A phenylalanine stands out on one helical stretch of FliJ, a bacterial flagellar export protein, where it shares the surface with several leucines and a scattering of charged side chains. This FliJ, from Rhodobacterales, is the target, and the binder is a 114-residue nanobody. Every structure described here is a computed model, and every gain, loss or tie is an estimate, with nothing measured at the bench.

Target sequence: MTRKKDLARLASLSGLILDQKLAVLQSLAAEREASLQRLRDLAQNNPGKYETPQDAQVALRYNRWADARRADINITLARQTAEWLDARAEAKHAFGRAEVLRQLQGKEAK

Starting nanobody: DVQLQESGGGLVQAGGSLRLSCAASGSTSSILLMGWWRQAPGKEREFVARITRDGAARLADSVKGRFTISIDSAENTLALQMNRLKPEDTAVYYCFAWNDRQYWGQGTQVTVSS

In silico complex, binder last:
């Protein structure tokens, strides 16, 4: 009796932990995708054709600015990717633990 | 890769019902669980319900007793039966699937008028 109730509590807790890990994973994936979108936005902002020496100077300053922005975003993205990969691993581990406890609970219910 | 297609959203009076469906295609044999999240305007996406491949379901406290989640594993079709709908349930509802990676549908709008 007590063992069955303890197993049910552990199985319930493991499901909640899994759901918490999935929520963290979603949040980190959303942050990472936002950074990827910023990179795509920078890639699509083309200064246009160079018709004069003055146009070429404007494009050069823009490209330096864009390169600096891209470098900053890539630093953030590297950290976000590491956090995202860790969260994936934690969710996978939490899923496996929850599945084992449910299988054990099913055996005790027989 | 997994692709998700939601359907069944719409406008409904408070107290009414809607049934959302989500069809999964692609590499669906690897999916370990599926579920629903929702996002109201100006708010963060919030958990609604999920169900594992072997039928273990969990629902958010705000929808327990009103919503039911089910899955047809043979057809990889997820359903959310939403009863006694309230204006607070108004949101874009997203289907998700998980197999170590998360997959999201495009979302379907649910609007509950008072």
């Amino acid at each position: 009796m007590t063992r069955k109730k303890d197993l049910a509590r552990l199985a319930s807790l493991s499901g909640l932990i899994l759901d918490q890990k999935l929520a963290v994973l979603q949040s980190l994936a959303a942050e990472r995708e936002a950074s990827l979108q910023r990179l795509r936005d920078l890639a699509q902002n083309n200064p246009g054709k160079y018709e004069t020496p003055q146009d070429a100077q404007v494009a050069l300053r823009y490209n330096r600015w864009a390169d600096a922005r891209r470098a900053d975003i890539n630093i953030t993205l590297a950290r976000q990717t590491a956090e995202w990969l860790d969260a994936r691993a934690e969710a996978k581990h939490a899923f496996g633990r929850a599945e084992v406890l449910r299988q054990l609970q099913g055996k005790e219910a027989k | 890769d997994v692709q998700l297609q939601e359907s069944g959203g719409g406008l409904v009076q408070a107290g009414g019902s809607l049934r959302l469906s989500c069809a999964a295609s692609g590499s669906t044999s690897s999916i370990l669980l599926m579920g629903w999240w929702r996002q109201a305007p100006g708010k963060e996406r919030e958990f609604v319900a999920r169900i594992t491949r072997d039928g273990a379901a969990r629902l958010a406290d705000s929808v327990k007793g009103r919503f039911t989640i089910s899955i047809d594993s043979a057809e990889n079709t997820l359903a959310l039966q939403m009863n006694r709908l309230k204006p607070e349930d108004t949101a874009v509802y997203y289907c998700f699937a998980w197999n170590d990676r998360q997959y999201w549908g495009q979302g379907t709008q649910v609007t509950v008028s008072s």

Residues are numbered sequentially along each chain, not by an antibody scheme. The starting nanobody cannot be placed on FliJ with any confidence. Each candidate makes one substitution in the best design so far and is compared with that design.

The model says Ala56Ser, in the binder's CDR2 loop, leaves the interface with the target about as it was. Serine adds only a hydroxyl to alanine, and neither version settles into a dependable position, so there are no contacts to compare. Ala56 stays.

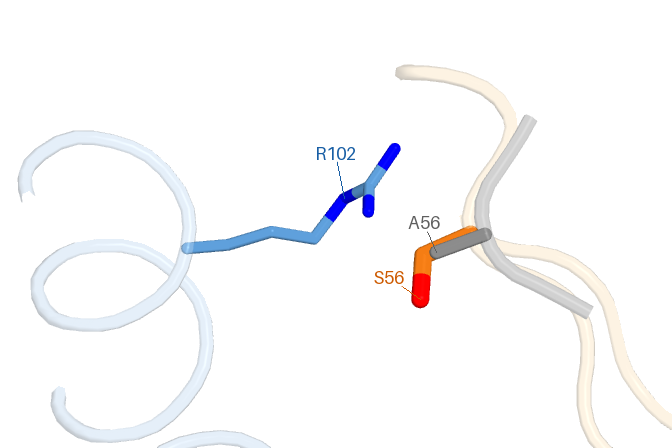
Ala56Ser beside the target's Arg102, with the old side chain in gray, the new one in orange and target residues in blue. Dashes in these pictures mark polar contacts in a single prediction; the description keeps to bonds found in a majority of the models.

Gln102Val, in CDR3, is predicted to weaken binding. A flexible side chain that can form hydrogen bonds gives way to a short, branched, oily one. The placement is uncertain both before and after, so contacts cannot explain the decline. The binder keeps Gln102.

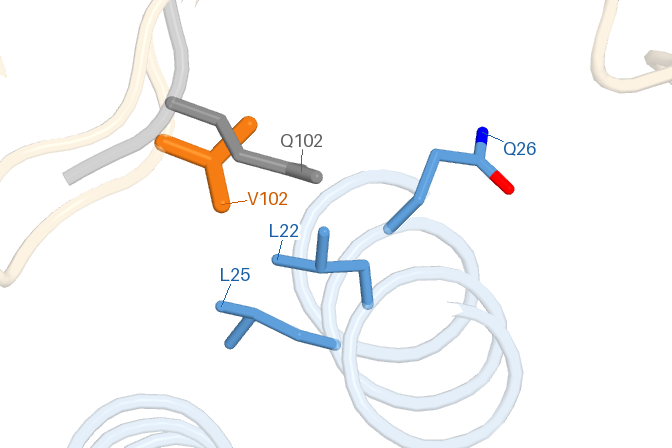
Gln102Val with the target's Leu22, Leu25 and Gln26.

Predicted binding improves after Phe96Tyr, also in CDR3. The nanobody now takes up a credible position on FliJ, with Tyr96 just brushing the target's Leu22 and Gln26. The new hydroxyl may suit a spot where oily and polar surfaces meet, though such light contact hardly accounts for the change. This becomes the best design so far.

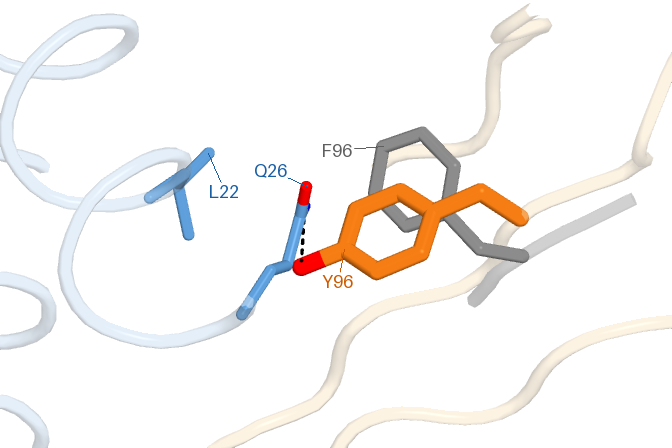
Phe96Tyr near the target's Leu22 and Gln26.

The Trp98Tyr variant's modelled grip is looser than before. In the best design so far, this CDR3 tryptophan lies against the target's Leu22, Leu25, Ala91, Lys92 and Phe95, bridging two stretches of helix that are far apart in sequence. With tyrosine, the binding position becomes uncertain. A single ring probably cannot cover the same ground, and Trp98 remains.

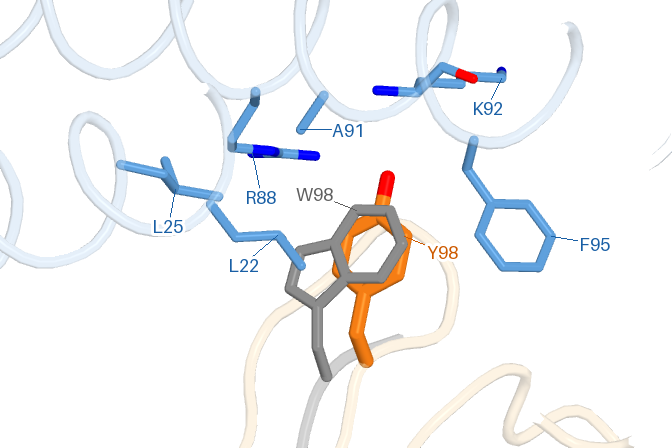
Trp98Tyr among the target's Leu22, Leu25, Arg88, Ala91, Lys92 and Phe95.

Following Arg58Lys, in CDR2, computed binding is sharply reduced. Arg58 rests against the target's Leu16 and Asp19 and forms a salt bridge with the aspartate. Lysine keeps the positive charge, yet the model can no longer place the nanobody reliably. Charge alone seems insufficient: arginine reaches farther, and its flat guanidinium group can meet both oxygens of a carboxylate. The substitution is dropped.

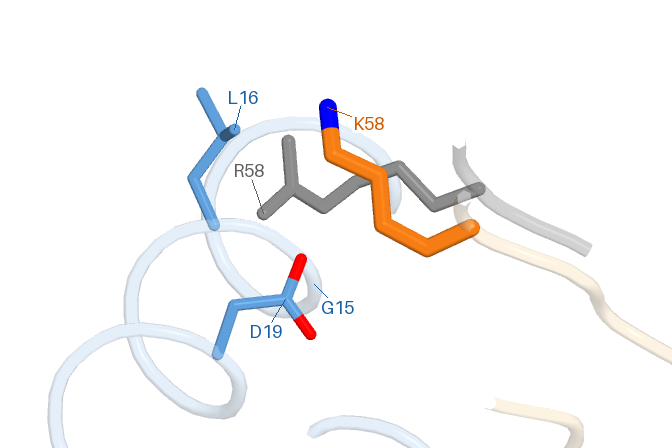
Arg58Lys with the target's Gly15, Leu16 and Asp19.

According to the model, Trp98Phe greatly weakens the interface. The tryptophan's broad contact, from the target's Leu22 and Leu25 across to Phe95, gives way to an unresolved arrangement. Phenylalanine is aromatic and hydrophobic, but like tyrosine it has only one ring. Together the two results suggest that this patch needs the full breadth of the indole, so Trp98 stays.

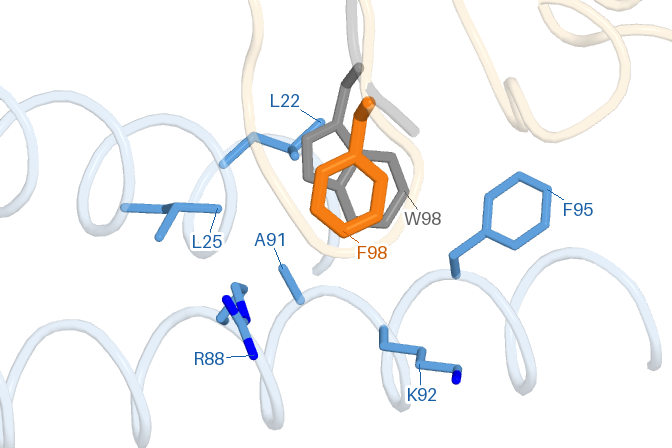
Trp98Phe amid the target's Leu22, Leu25, Arg88, Ala91, Lys92 and Phe95.

Leu32Trp, in CDR1, is expected to weaken binding. Leu32 leans on the target's Phe95, an ordinary pairing of an aliphatic side chain with an aromatic ring. Tryptophan offers more hydrophobic surface, but no trustworthy complex emerges with it. The larger side chain may not fit here, and leucine is retained.

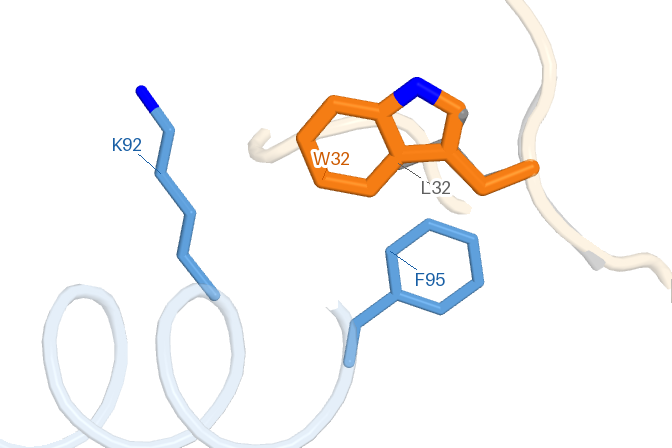
Leu32Trp beside the target's Lys92 and Phe95.

Modelled binding deteriorates badly after Arg58Tyr. Tyrosine could in principle lie against the target's Leu16, but it has no charge with which to replace the salt bridge to Asp19, and the nanobody again loses its defined position. Taken with the lysine result, this suggests that both the charge and the shape of arginine matter. Arg58 is kept.

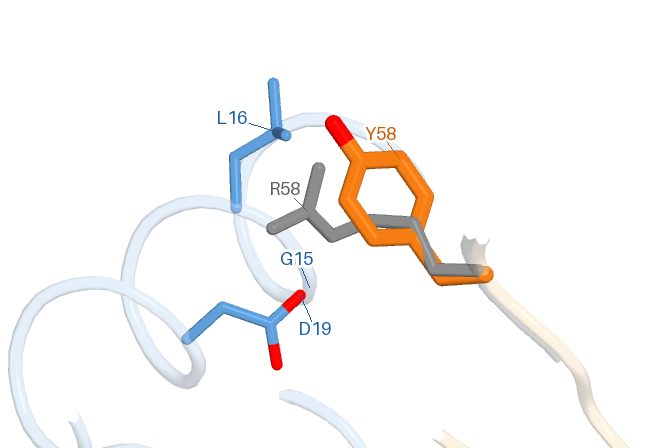
Arg58Tyr laid onto the earlier design's pose, with the target's Gly15, Leu16 and Asp19.

The Arg101Met variant's predicted grip is tighter than before. Arg101, in CDR3, has no lasting contact with FliJ, whereas methionine settles against the target's Trp84. A flexible, sulfur-containing side chain is a good partner for an aromatic ring, and removing a positive charge near the target's Arg88 may help too. Although the binder's Trp98 loses touch with Leu25 on FliJ, Met101 is carried forward alongside Tyr96.

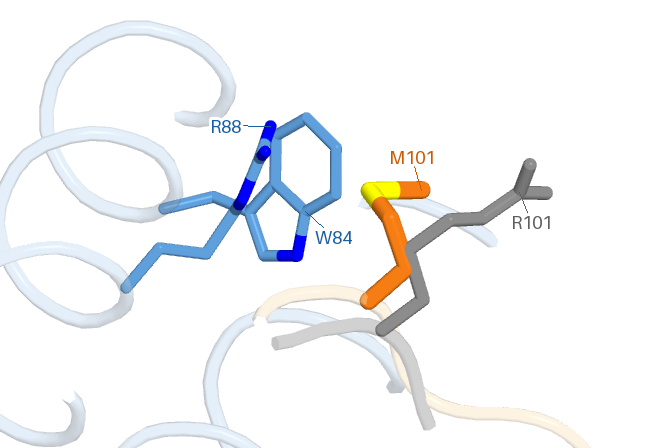
Arg101Met with the target's Trp84 and Arg88.

Following Thr52Ser, in CDR2, predicted binding falls steeply. Thr52 sits against the target's Phe95, while serine, just one methyl group smaller, holds no stable contact. Elsewhere, the binder's Leu33 reaches Phe95, its Trp37 meets the target's Leu22, and its Arg50 hydrogen-bonds to the backbone of the target's Gly15. These additions do not rescue the candidate, which suggests the methyl group matters. Threonine stays.

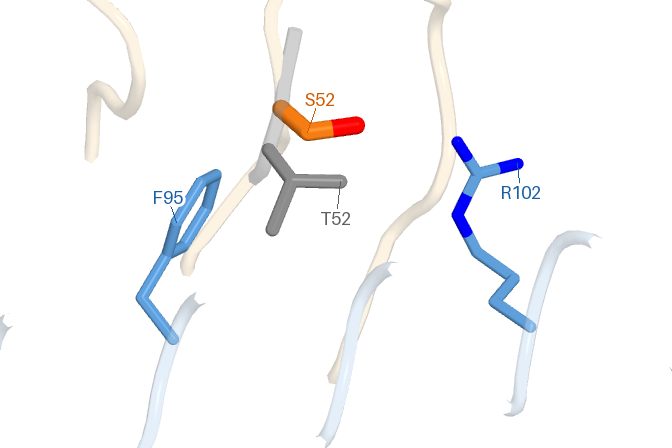
Thr52Ser near the target's Phe95 and Arg102.

The model says Thr52Asp weakens the interface. Aspartate gives up the contact with the target's Phe95 and forms a salt bridge with the target's Arg102 instead. The binder's Leu33 again picks up Phe95, and its Arg50 again bonds to the Gly15 backbone. The charge pair may offset some of the lost packing, since the decline is smaller than with serine, but Thr52 is still preferred.

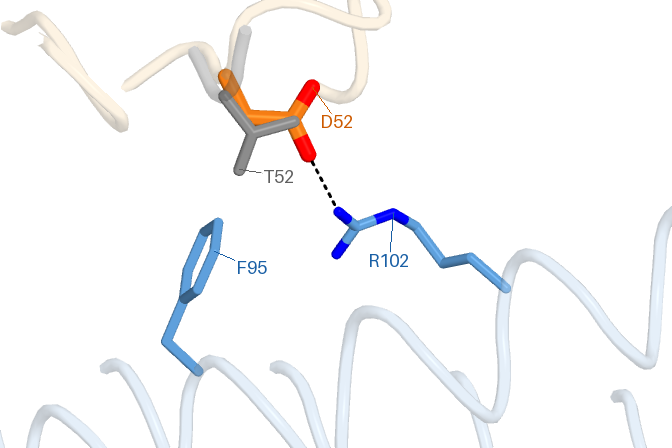
Thr52Asp with the target's Phe95 and Arg102.

Leu33Ile, in CDR1, is predicted to weaken binding severely. Leu33 nestles against the target's Leu22, and with isoleucine the model finds no convincing placement. The two side chains have the same atoms and similar hydrophobicity, so shape is the likely cause. Isoleucine branches right beside the backbone, which could disturb the loop or misdirect the side chain. The substitution is not kept.

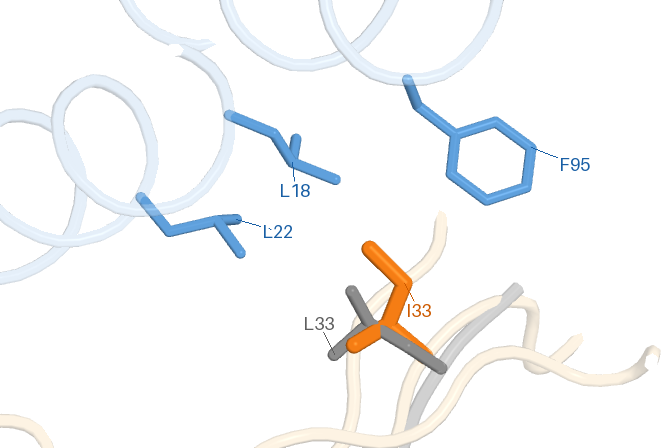
Leu33Ile among the target's Leu18, Leu22 and Phe95.

Computed binding declines after Leu32Gly. Where leucine presses against the target's Phe95, glycine only grazes it. The binder's Asp100 also changes partners, giving up a salt bridge and a backbone hydrogen bond with the target's Arg88 for a contact and salt bridge with Lys92. With tryptophan apparently too large and glycine too small, position 32 seems to suit a medium-sized hydrophobic residue, and Leu32 remains.

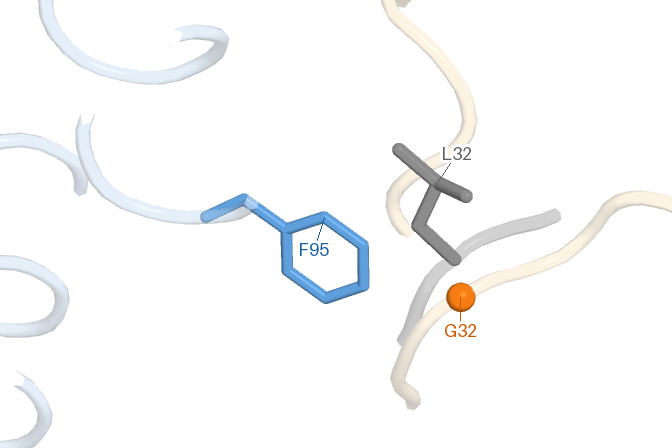
Leu32Gly next to the target's Phe95.

The Thr52Tyr variant's expected grip is much looser than before. Tyrosine keeps the contact with the target's Phe95 and extends to its Arg102, while the binder's Leu33, Trp37 and Arg45 gain contacts with Phe95, Leu22 and Gln26, respectively. However, Leu33 leaves Leu22, and the binder's Asp100 loses its salt bridge to the target's Arg88. The ring seems to win its place by shifting its neighbors. Thr52 is retained.

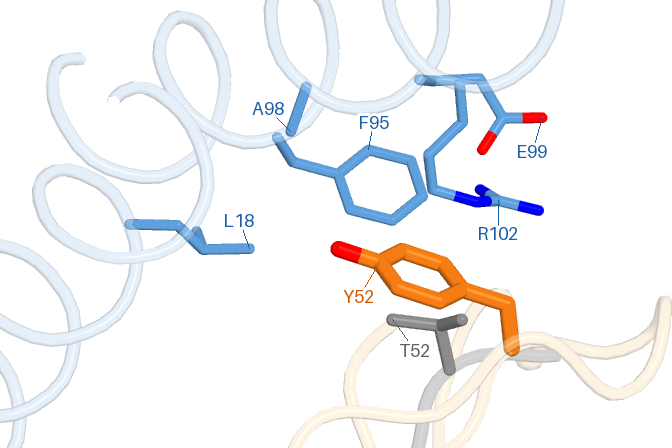
Thr52Tyr with the target's Leu18, Phe95, Ala98, Glu99 and Arg102.

Following Thr52Trp, modelled binding is greatly reduced. Tryptophan touches much more of FliJ than threonine does, spreading over Leu18, Phe95, Ala98, Glu99 and Arg102. The binder's Phe47, Trp98 and Gln102 gain interactions too. Yet the same links from Leu33 and Asp100 break as with tyrosine, and the binder's Ala56 parts from the target's Arg102. More contact need not mean a better fit: position 52 appears to favor threonine's compact, branched shape, and it stays unchanged.

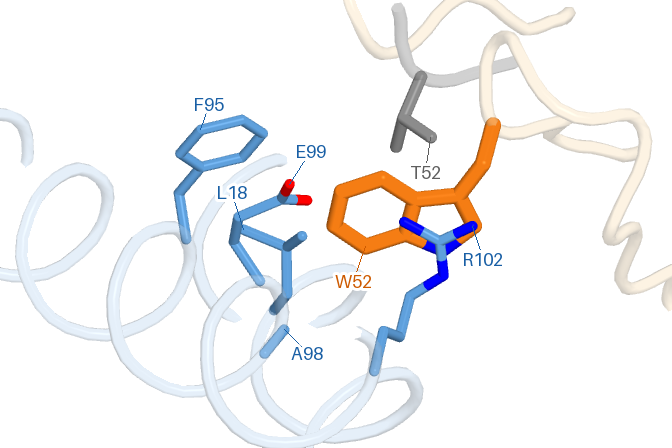
Thr52Trp among the target's Leu18, Phe95, Ala98, Glu99 and Arg102.

The model says Tyr96Met strengthens the interface. Both side chains only skim the target's Leu22, so the visible difference lies elsewhere. The binder's framework now engages FliJ, with Trp37 against Leu22, Arg45 against Gln26 and Phe47 against Asp19. A slimmer, more flexible residue may let this face of the nanobody draw closer to the helix. Met96 joins Met101 in the best design so far.

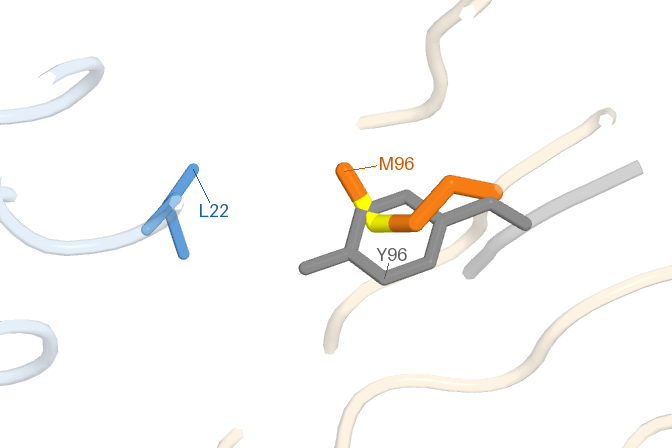
Tyr96Met near the target's Leu22.

Leu33Phe is predicted to strengthen binding. By now Leu33 touches both Leu22 and Phe95 on the target, and phenylalanine keeps both while adding Leu18. Its ring plausibly fills out this hydrophobic cluster without branching beside the backbone as isoleucine does. Nearby, the binder's Arg50 and Arg58 trade packing against the target's Asp19 for contacts with Leu18 and Gly15, respectively. The binder's Trp98 regains Leu25, and its Asp54 no longer sits close to the like-charged Glu99 of FliJ. Phe33 is carried forward.

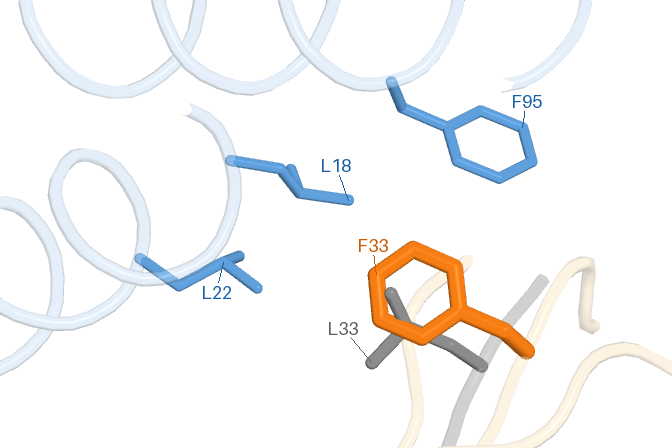
Leu33Phe with the target's Leu18, Leu22 and Phe95.

Predicted binding deteriorates sharply after Met96Tyr. Methionine barely reaches the target's Leu22, yet restoring tyrosine leaves the nanobody without a reliable position. Direct contacts do not explain so large an effect. Tyrosine was accommodated when position 33 held leucine, so one possibility is that Tyr96 and Phe33 together crowd the space around Leu22. Met96 stays.

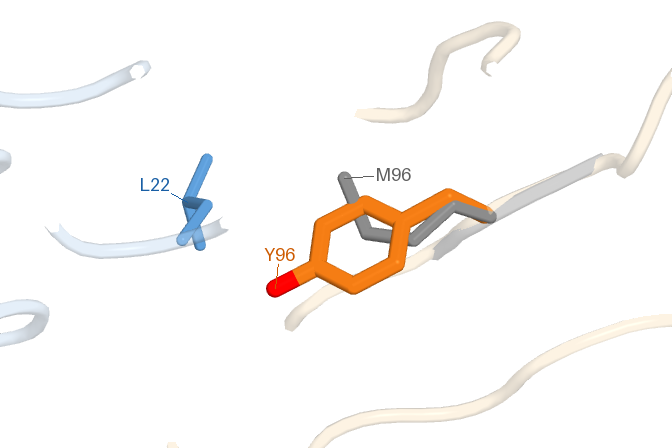
Met96Tyr laid onto the earlier design's pose, beside the target's Leu22.

The best design overall carries Leu33Phe, Phe96Met and Arg101Met. It is predicted to bind far better than the starting nanobody, although confidence in its modelled interface is only moderate.

Final nanobody: DVQLQESGGGLVQAGGSLRLSCAASGSTSSILFMGWWRQAPGKEREFVARITRDGAARLADSVKGRFTISIDSAENTLALQMNRLKPEDTAVYYCMAWNDMQYWGQGTQVTVSS

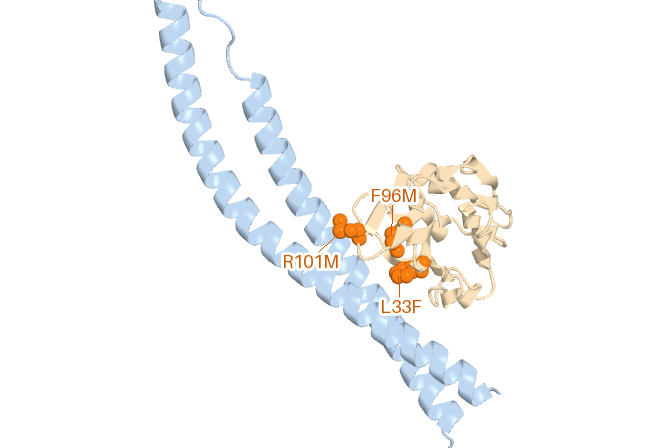
The whole final complex, with the target in pale blue, the binder in pale orange and the side chains that differ from the start as orange spheres.

The predictions favor a binder that covers the hydrophobic patch around FliJ's Leu18, Leu22, Leu25 and Phe95 with side chains of well-matched size. That means a broad tryptophan at binder position 98, phenylalanine at 33, leucine at 32 and a compact threonine at 52. Methionine is favored at 101, against the target's Trp84 and Arg88, and at 96, where its role seems indirect and may be to let the framework approach the helix.

Around that patch, the modelled interface relies on complementary charges. The binder's Arg58 and Arg50 pair with the target's Asp19, its Asp54 with Arg102 and its Asp100 with Lys92, while its Gln102 hydrogen-bonds to the target's backbone at Leu22 and Gln26. Of these charge pairs only the one made by Arg58 is probed by substitution, and arginine beats both lysine and tyrosine there.

The predictions argue against a single ring at position 98, isoleucine at 33, a very large or missing side chain at 32, valine at 102, and tyrosine at 96 alongside Phe33. At 52 they disfavor shrinking, charging or enlarging the threonine. Throughout, this surface appears to reward exact shape more than general chemical similarity or a longer reach.